# Fitting a nanobody to a bacterial DNA-binding protein

The site on this bacterial DNA-binding protein mixes two kinds of chemistry. Its helices present hydrophobic side chains among charged ones, so a binder has to cover greasy surface without stranding charges or backbone polar groups away from water. Our binder is a nanobody of 123 residues. Every structure and outcome here is computed, with nothing measured at the bench.

Target sequence: MTEAARVQPATGELCLPLADDLLRGADAIAEFIFGSAKHRRKIYYYANDAKIRMPHFRIGSVICARKSTLLEWVSRQENMR

Starting nanobody: EVQLVESGGGLVQPGGSLRLSCAASGFTFSNMYMSWVRQAPGKGLEWVAVIDWNSRRTDYVDSVKGRFTISRDNAKKSLYLQMNSLRAEDTAVYYCARVSLLDLFQGFESAVRGQGTLVTVSS

Here is the predicted structure of the unmutated complex.
């Protein structure tokens, strides 16, 4: 099978400005990870119930995550090889 | 609804240059990886370049390194591809693609893309 595109994760530079790294709300997180906000329910599952929890925090009742930590989390679970 | 509209294609001589543009709407542009992919006549889809949301990381297929530059303008919700030193083998329809994390790991064929812009490199 032809190897997928070779995008290198942004490793070793976790000090990105928060404004550029922040996802606010389950819709934004679902779009970033899965490509569509229709997957918002999965975000709550991964934040609350999954064995290896999605990295997140809350601002009030709004779930938030950093793009850089989500990339690292997905990479560890799905082995990019 | 996600819309990606490519422009800037055309006929150019070998060794020439073109700049492709992509106007994006219907999603939060500044949150997403973006990519250019291309399809040569009679061939499958080939990834060309990718850029992260803040332009800190870029990568290219080896055949275009040093000749093509991907860039973006988040304020204008636009993606660009500067193509220099064009060769006949660069002839293809070029597509702008929005790239989720899932697309990064599974391949760019699943990424949402526009209708494309034709680049023909010929004498």
């Amino acid at each position: 099978m032809t190897e997928a595109a070779r995008v290198q994760p942004a490793t070793g530079e976790l000090c990105l400005p928060l404004a550029d790294d922040l996802l606010r709300g389950a819709d934004a997180i679902a779009e970033f990870i899965f490509g569509s906000a229709k997957h918002r329910r999965k975000i709550y599952y991964y934040a609350n119930d999954a064995k290896i929890r999605m990295p997140h925090f809350r601002i009030g009742s709004v779930i938030c995550a950093r793009k850089s930590t989500l990339l690292e989390w997905v990479s560890r679970q799905e082995n990019m090889r | 609804e996600v819309q990606l509209v490519e422009s800037g294609g055309g006929l150019v001589q070998p060794g020439g240059s073109l700049r492709l543009s992509c106007a994006a709407s219907g999603f939060t542009f500044s949150n997403m990886y973006m990519s250019w992919v291309r399809q040569a006549p009679g061939k499958g889809l080939e990834w060309v370049a990718v850029i992260d949301w803040n332009s800190r990381r870029t990568d290219y297929v080896d055949s275009v390194k040093g000749r093509f530059t991907i860039s973006r303008d988040n304020a204008k919700k636009s993606l660009y591809l500067q193509m220099n030193s064009l060769r006949a083998e660069d002839t293809a329809v070029y597509y702008c693609a929005r790239v989720s994390l899932l697309d990064l790991f599974q391949g760019f064929e699943s990424a949402v893309r526009g209708q494309g812009t034709l680049v023909t490199v010929s004498s």

Numbering runs sequentially along each chain and follows no antibody scheme. Each variant is built on, and compared with, the best design so far, which I call the working design.

## Asn31Arg

The Asn31Arg variant is predicted to bind far less well than the working design. Asn31, in CDR1, lies against the target's Leu23 and Lys67 and hydrogen bonds to the lysine. With arginine there, the nanobody cannot be placed reliably. A long cation beside Lys67 probably brings both crowding and repulsion, and Asn31 stays.

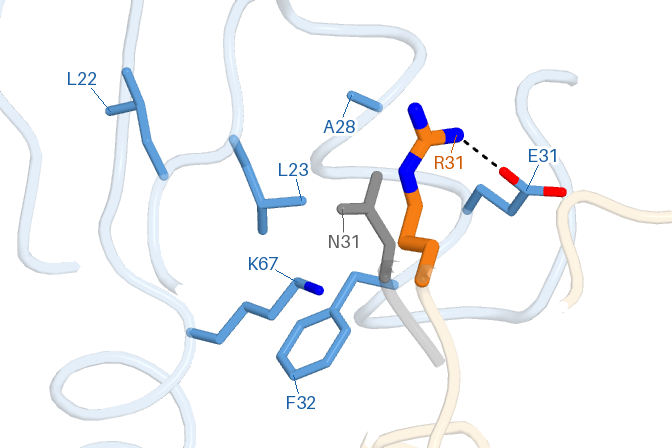
Asn31Arg, with the old side chain gray, the new one orange, and target residues including Leu23 and Lys67 blue. Throughout, dashed lines are the polar contacts of just the one model drawn; the text goes by what most predictions agree on, which may be fewer bonds.

## Ser100Gly and Leu101Arg

For Ser100Gly with Leu101Arg, predicted affinity declines steeply. Both sit in CDR3, where Ser100 rests on target Phe34 and Leu101 nestles among target Phe32, Ile33, Leu70, Leu71 and Val74. No trustworthy complex emerges for the variant. A charge in that hydrophobic cluster should be costly, although glycine may also loosen the loop.

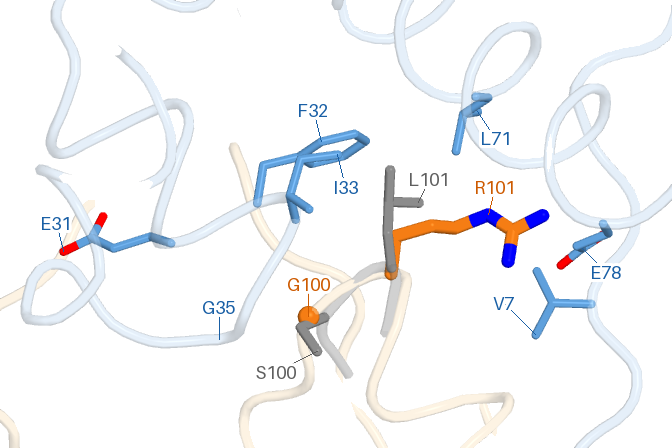
Leu101Arg and Ser100Gly with target Phe32, Ile33, Leu71 and Glu78.

## Arg56Asp and Ser100Thr

The modelled complex suggests that Arg56Asp with Ser100Thr does not appreciably change binding. In CDR2, residue 56 loses its contact with target Leu16, while the nanobody's Val50 and Arg57 let go of target Val7 and Ala10. Thr100 keeps the contact with target Phe34 and adds a hydrogen bond to the Ile33 backbone, and the nanobody's Leu102 now reaches Phe34 too. Gains and losses may cancel, and neither mutation is kept.

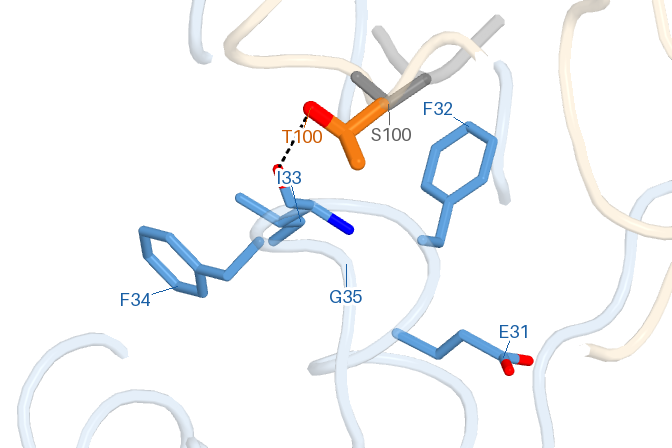
Ser100Thr beside the target segment from Glu31 to Gly35.

## Ser30Ala and Ser100Asp

With Ser30Ala and Ser100Asp applied, binding is expected to stay about the same. The backbone hydrogen bond from CDR1 residue 30 to target Lys67 fades to a glancing contact. Asp100, however, spreads beyond target Phe34 to Ile33 and Gly35 and hydrogen bonds to the Gly35 backbone. Position 100 seems to accept a short polar side chain even when it is charged, but the working design is unchanged.

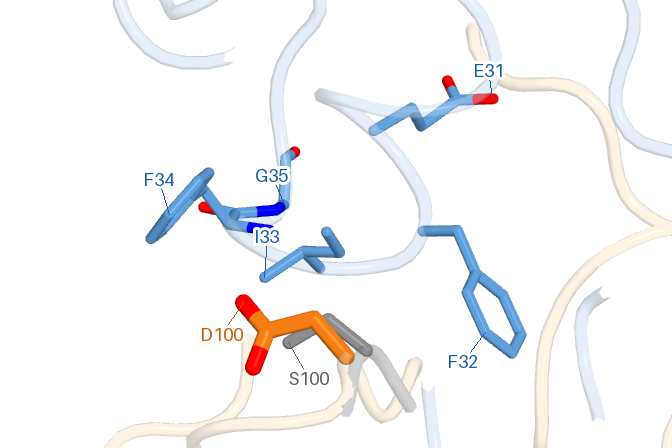
Ser100Asp with target Ile33, Phe34 and Gly35.

## Leu101Tyr and Leu102Asp

Leu101Tyr with Leu102Asp greatly weakens predicted binding. These CDR3 leucines pair their backbones with those of target Phe32 and Ile33, and the variant has no dependable binding mode. Tyrosine may be too large for the hydrophobic cluster, or aspartate may be expensive to strip of water beside the paired backbones. Either could pull the loop out of register.

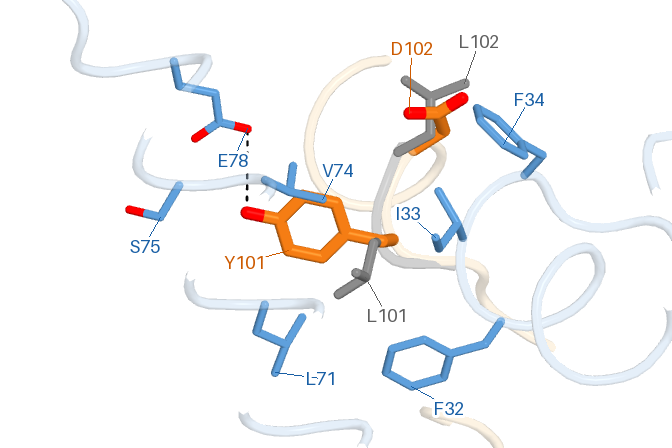
Leu101Tyr and Leu102Asp with target Phe32, Ile33, Phe34 and Val74.

## Leu101Phe and Phe108Val

The variant with Leu101Phe and Phe108Val falls far below the working design in predicted binding. Phe108, further along CDR3, only grazes target Ala5, whereas Leu101 is well enclosed. The new complex is too uncertain to read. I suspect that a flat, rigid ring fits poorly where branched leucine sits, but the mutations are not separated here.

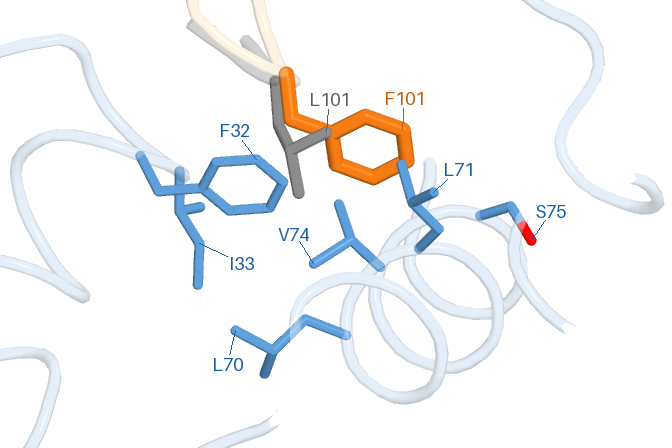
Leu101Phe among target Phe32, Ile33, Leu70, Leu71 and Val74.

## Ser100Ala and Leu101Phe

For Ser100Ala with Leu101Phe, computed affinity drops sharply. Alanine removes a hydroxyl next to target Phe34, phenylalanine enlarges the side chain facing the hydrophobic cluster, and again no reliable arrangement results. Leu101Phe is common to this variant and the previous one, which suggests, without proving, that hydrophobicity alone is not enough at 101.

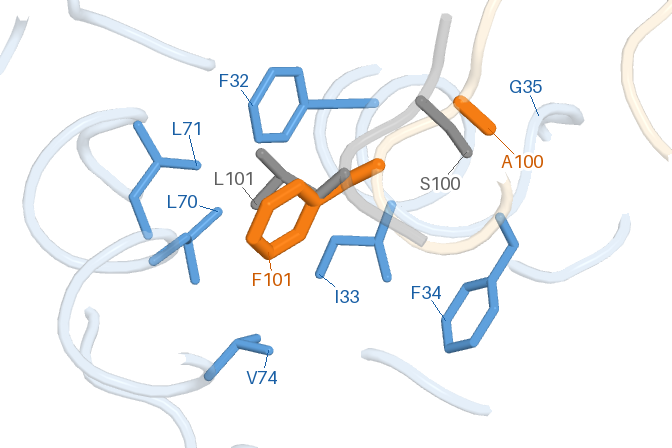
Leu101Phe and Ser100Ala with target Phe32, Phe34, Leu71 and Val74.

## Ser100Met

Modelling suggests that Ser100Met loosens binding severely. Serine fits against target Phe34, but with methionine the nanobody finds no convincing seat. Since variants carrying threonine or aspartate hold their ground, the likely trouble is a long, nonpolar side chain in a tight space beside the target's backbone. The starting sequence remains the working design.

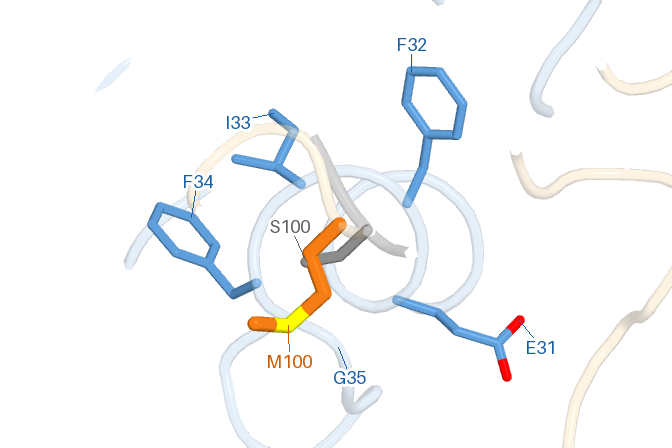
Ser100Met alongside target residues Glu31 through Gly35.

## Asn54Ile

With Asn54Ile applied, predicted binding is enhanced. In CDR2, asparagine only skims target Leu16 and Asp20, while isoleucine settles against both. Covering Leu16 with a branched hydrocarbon plausibly outweighs the contacts that the nanobody's Val50 and Arg57 lose with target Val7 and Ala10. Ile54 joins the working design.

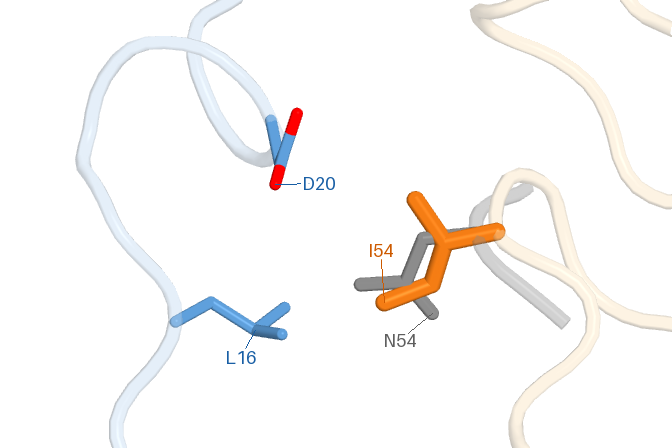
Asn54Ile with target Leu16 and Asp20.

## Tyr33Arg and Glu109Val

Tyr33Arg with Glu109Val weakens predicted binding. Residue 33, in CDR1, only brushes target Leu71 as either tyrosine or arginine, and CDR3 residue 109 has no persistent partner on the target in either form. The nanobody's Thr28 even gains a backbone hydrogen bond to target Glu31. The contacts do not explain the decline, and both mutations are dropped.

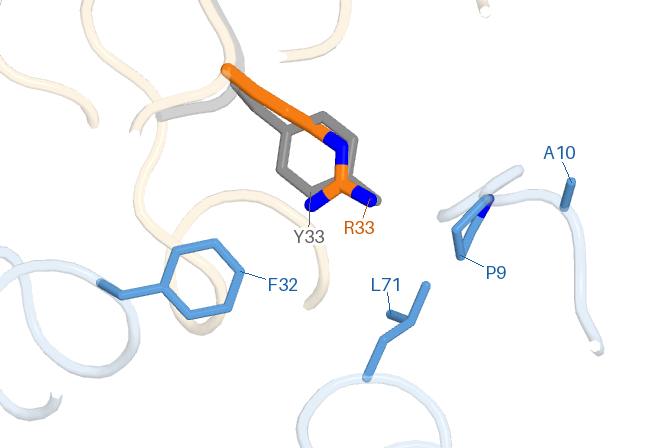
Tyr33Arg with target Pro9, Ala10, Phe32 and Leu71.

## Tyr33Phe and Ser110Asp

The variant with Tyr33Phe and Ser110Asp outperforms the working design in predicted binding. Without its hydroxyl, the ring at 33 goes from brushing target Leu71 to lying firmly against it, a natural pairing of nonpolar groups. Residue 110, in CDR3, makes no lasting target contact before or after. Phe33 offers the more visible explanation, though Asp110 could act through loop shape or overall charge. Both are carried forward.

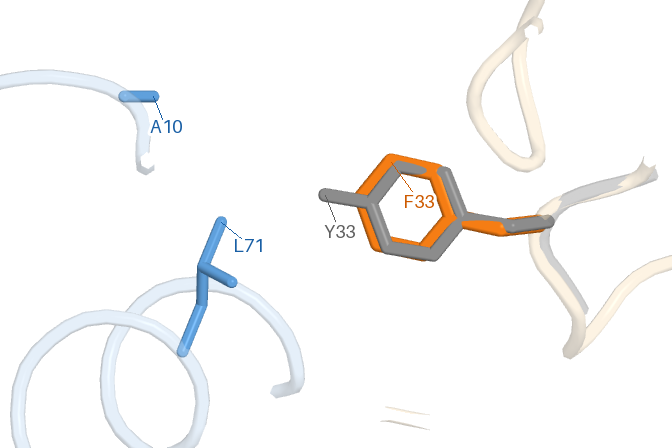
Tyr33Phe with target Ala10 and Leu71.

## Asn31Asp

For Asn31Asp, predicted affinity shows no real departure from the working design. Aspartate keeps asparagine's fit against target Leu23 and Lys67 and turns the hydrogen bond with the lysine into a salt bridge. Elsewhere, the nanobody's Phe33 and Phe108 gain contacts while Trp53 loses target Leu16. The ion pair may only repay the cost of desolvating it, and Asn31 is retained.

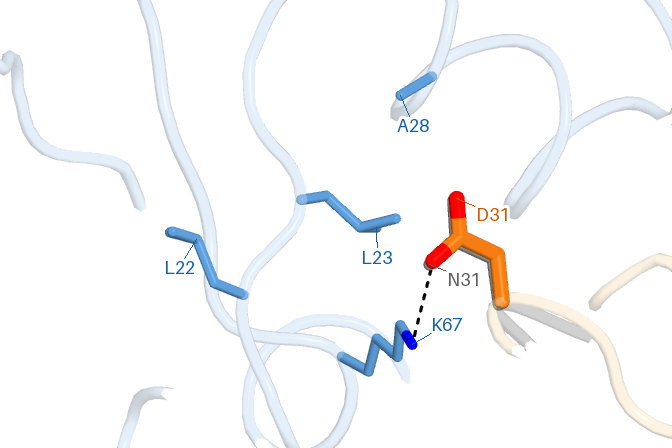
Asn31Asp with target Leu22, Leu23, Ala28 and Lys67.

## Arg98Tyr

The modelled complex suggests that Arg98Tyr loosens binding. Arg98, at the base of CDR3, forms a salt bridge with target Glu31 and a hydrogen bond to the Gly35 backbone. Tyrosine preserves that hydrogen bond and leans on Glu31, but cannot answer its charge. The lost ion pair is the probable cost, so arginine stays.

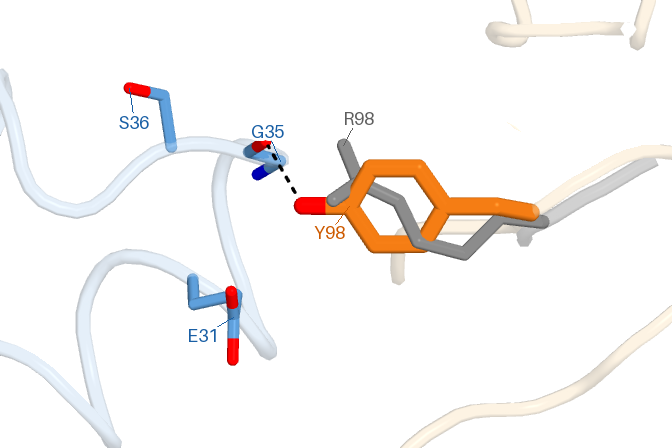
Arg98Tyr with target Glu31, Gly35 and Ser36.

## Leu101Arg

With Leu101Arg applied alone, binding is expected to be greatly reduced. Arginine still touches target Ile33, Leu71 and Val74 and reaches Glu78 for a salt bridge. It gives up leucine's packing with target Phe32 and Leu70, however, along with the backbone hydrogen bond to Ile33. The nanobody's Phe105 also comes away from target Leu71, Val74 and Ser75. The new ion pair apparently cannot pay for this disruption, and Leu101 is kept.

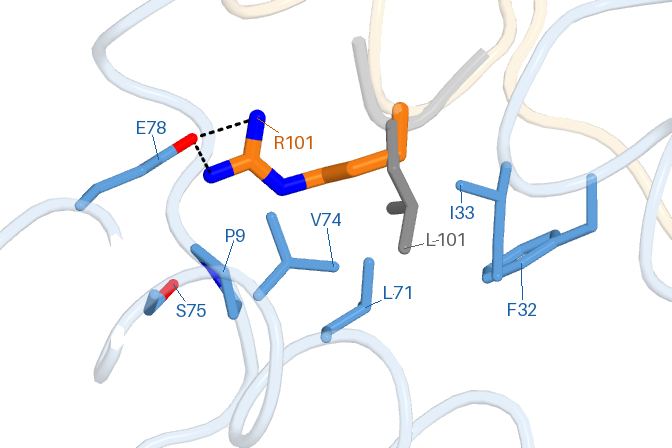
Leu101Arg with target Phe32, Ile33, Leu71, Val74 and Glu78.

## Phe33Pro and Leu104Phe

Phe33Pro with Leu104Phe weakens predicted binding by a wide margin. In CDR3, Phe104 extends leucine's contact with target Val7 to Gln8 and Pro9. Proline at 33 loses the ring's hold on target Leu71 and makes only faint contact with Phe32; it also removes a backbone NH and may distort CDR1. That is a plausible cause, though Phe104 may share the blame despite its added contacts. Neither is adopted.

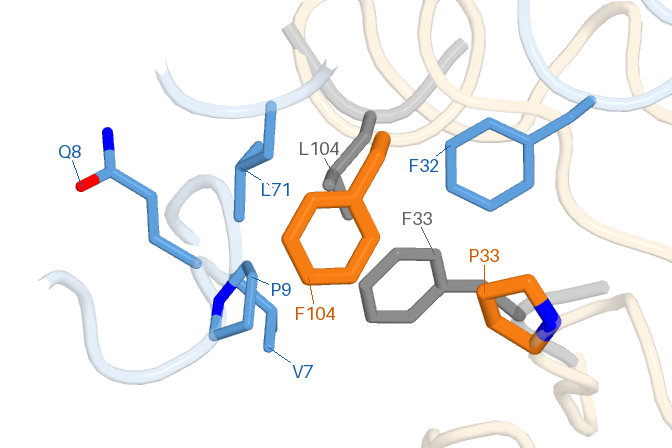
Leu104Phe and Phe33Pro with target Val7, Gln8, Pro9, Phe32 and Leu71.

## Leu102Ile

The Leu102Ile variant parallels the working design in predicted binding. Either isomer rests on target Phe34 and makes the same main-chain hydrogen bond with Ile33. Moving the branch point seems to matter little here, and the working design is left as it is.

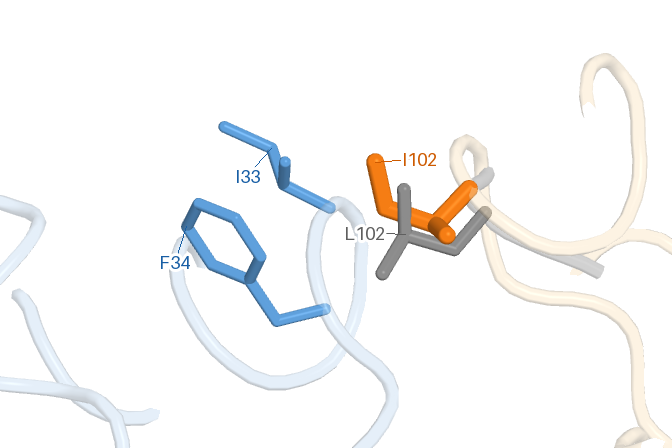
Leu102Ile with target Ile33 and Phe34.

## Leu102Ile and Gln106Arg

For Leu102Ile with Gln106Arg, computed affinity improves. Ile102 again reproduces leucine's contacts. Gln106, in CDR3, has no stable partner on the target, but arginine lies along Glu78 and forms a salt bridge with it, despite the like charge of target Arg81 nearby. The nanobody's Val50 and Phe108 also pick up target Ala5, and Arg57 picks up Val7. Because Leu102Ile alone is neutral, Arg106 probably supplies the gain. Both mutations are kept.

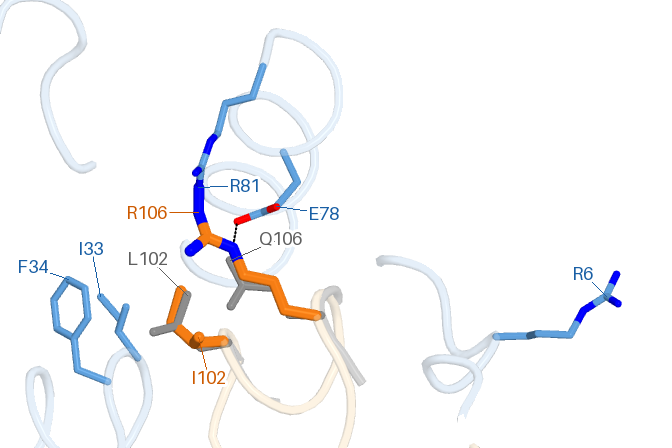
Leu102Ile and Gln106Arg with target Ile33, Phe34, Glu78 and Arg81.

## The resulting design

The best design overall carries Tyr33Phe, Asn54Ile, Leu102Ile, Gln106Arg and Ser110Asp. It is predicted to bind far better than the starting nanobody, and its interface is modelled with confidence.

Final nanobody: EVQLVESGGGLVQPGGSLRLSCAASGFTFSNMFMSWVRQAPGKGLEWVAVIDWISRRTDYVDSVKGRFTISRDNAKKSLYLQMNSLRAEDTAVYYCARVSLIDLFRGFEDAVRGQGTLVTVSS

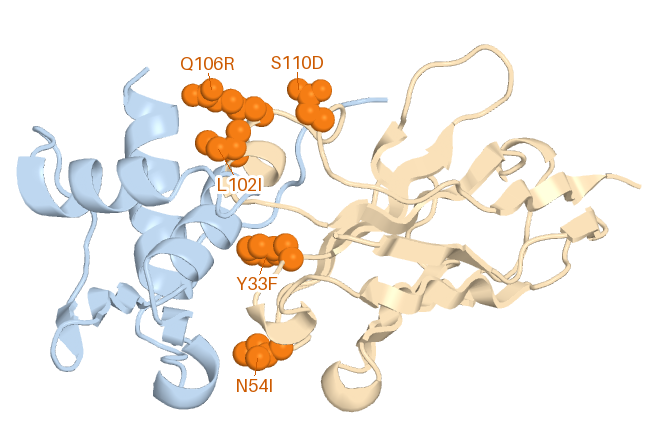
The whole final complex, with the target pale blue, the nanobody pale orange, and side chains that differ from the start as orange spheres.

## What this target wants from a binder

The predictions favor a CDR3 that pairs its backbone with target Phe32 and Ile33 and seats Leu101 between those residues and Leu70, Leu71 and Val74, with the nanobody's Phe105 covering the adjoining helix surface. A short polar residue suits position 100, and either leucine or isoleucine serves at 102. Around this core, the favored designs place Phe33 against target Leu71 and Ile54 against target Leu16.

Charge is favored where it leaves that packing intact, with Arg98 facing target Glu31 and Arg106 facing target Glu78. Opposite target Lys67, asparagine and aspartate do about equally well at nanobody position 31.

The predictions argue against arginine at 31 or 101, methionine at 100 and tyrosine at 98. Aromatic rings at 101, aspartate at 102, and arginine or proline at 33 also look unfavorable, though they appear only alongside other mutations. A salt bridge is worth judging by what it displaces: reaching target Glu78 from position 106 goes with better predicted binding, while reaching it from 101 sacrifices the hydrophobic core.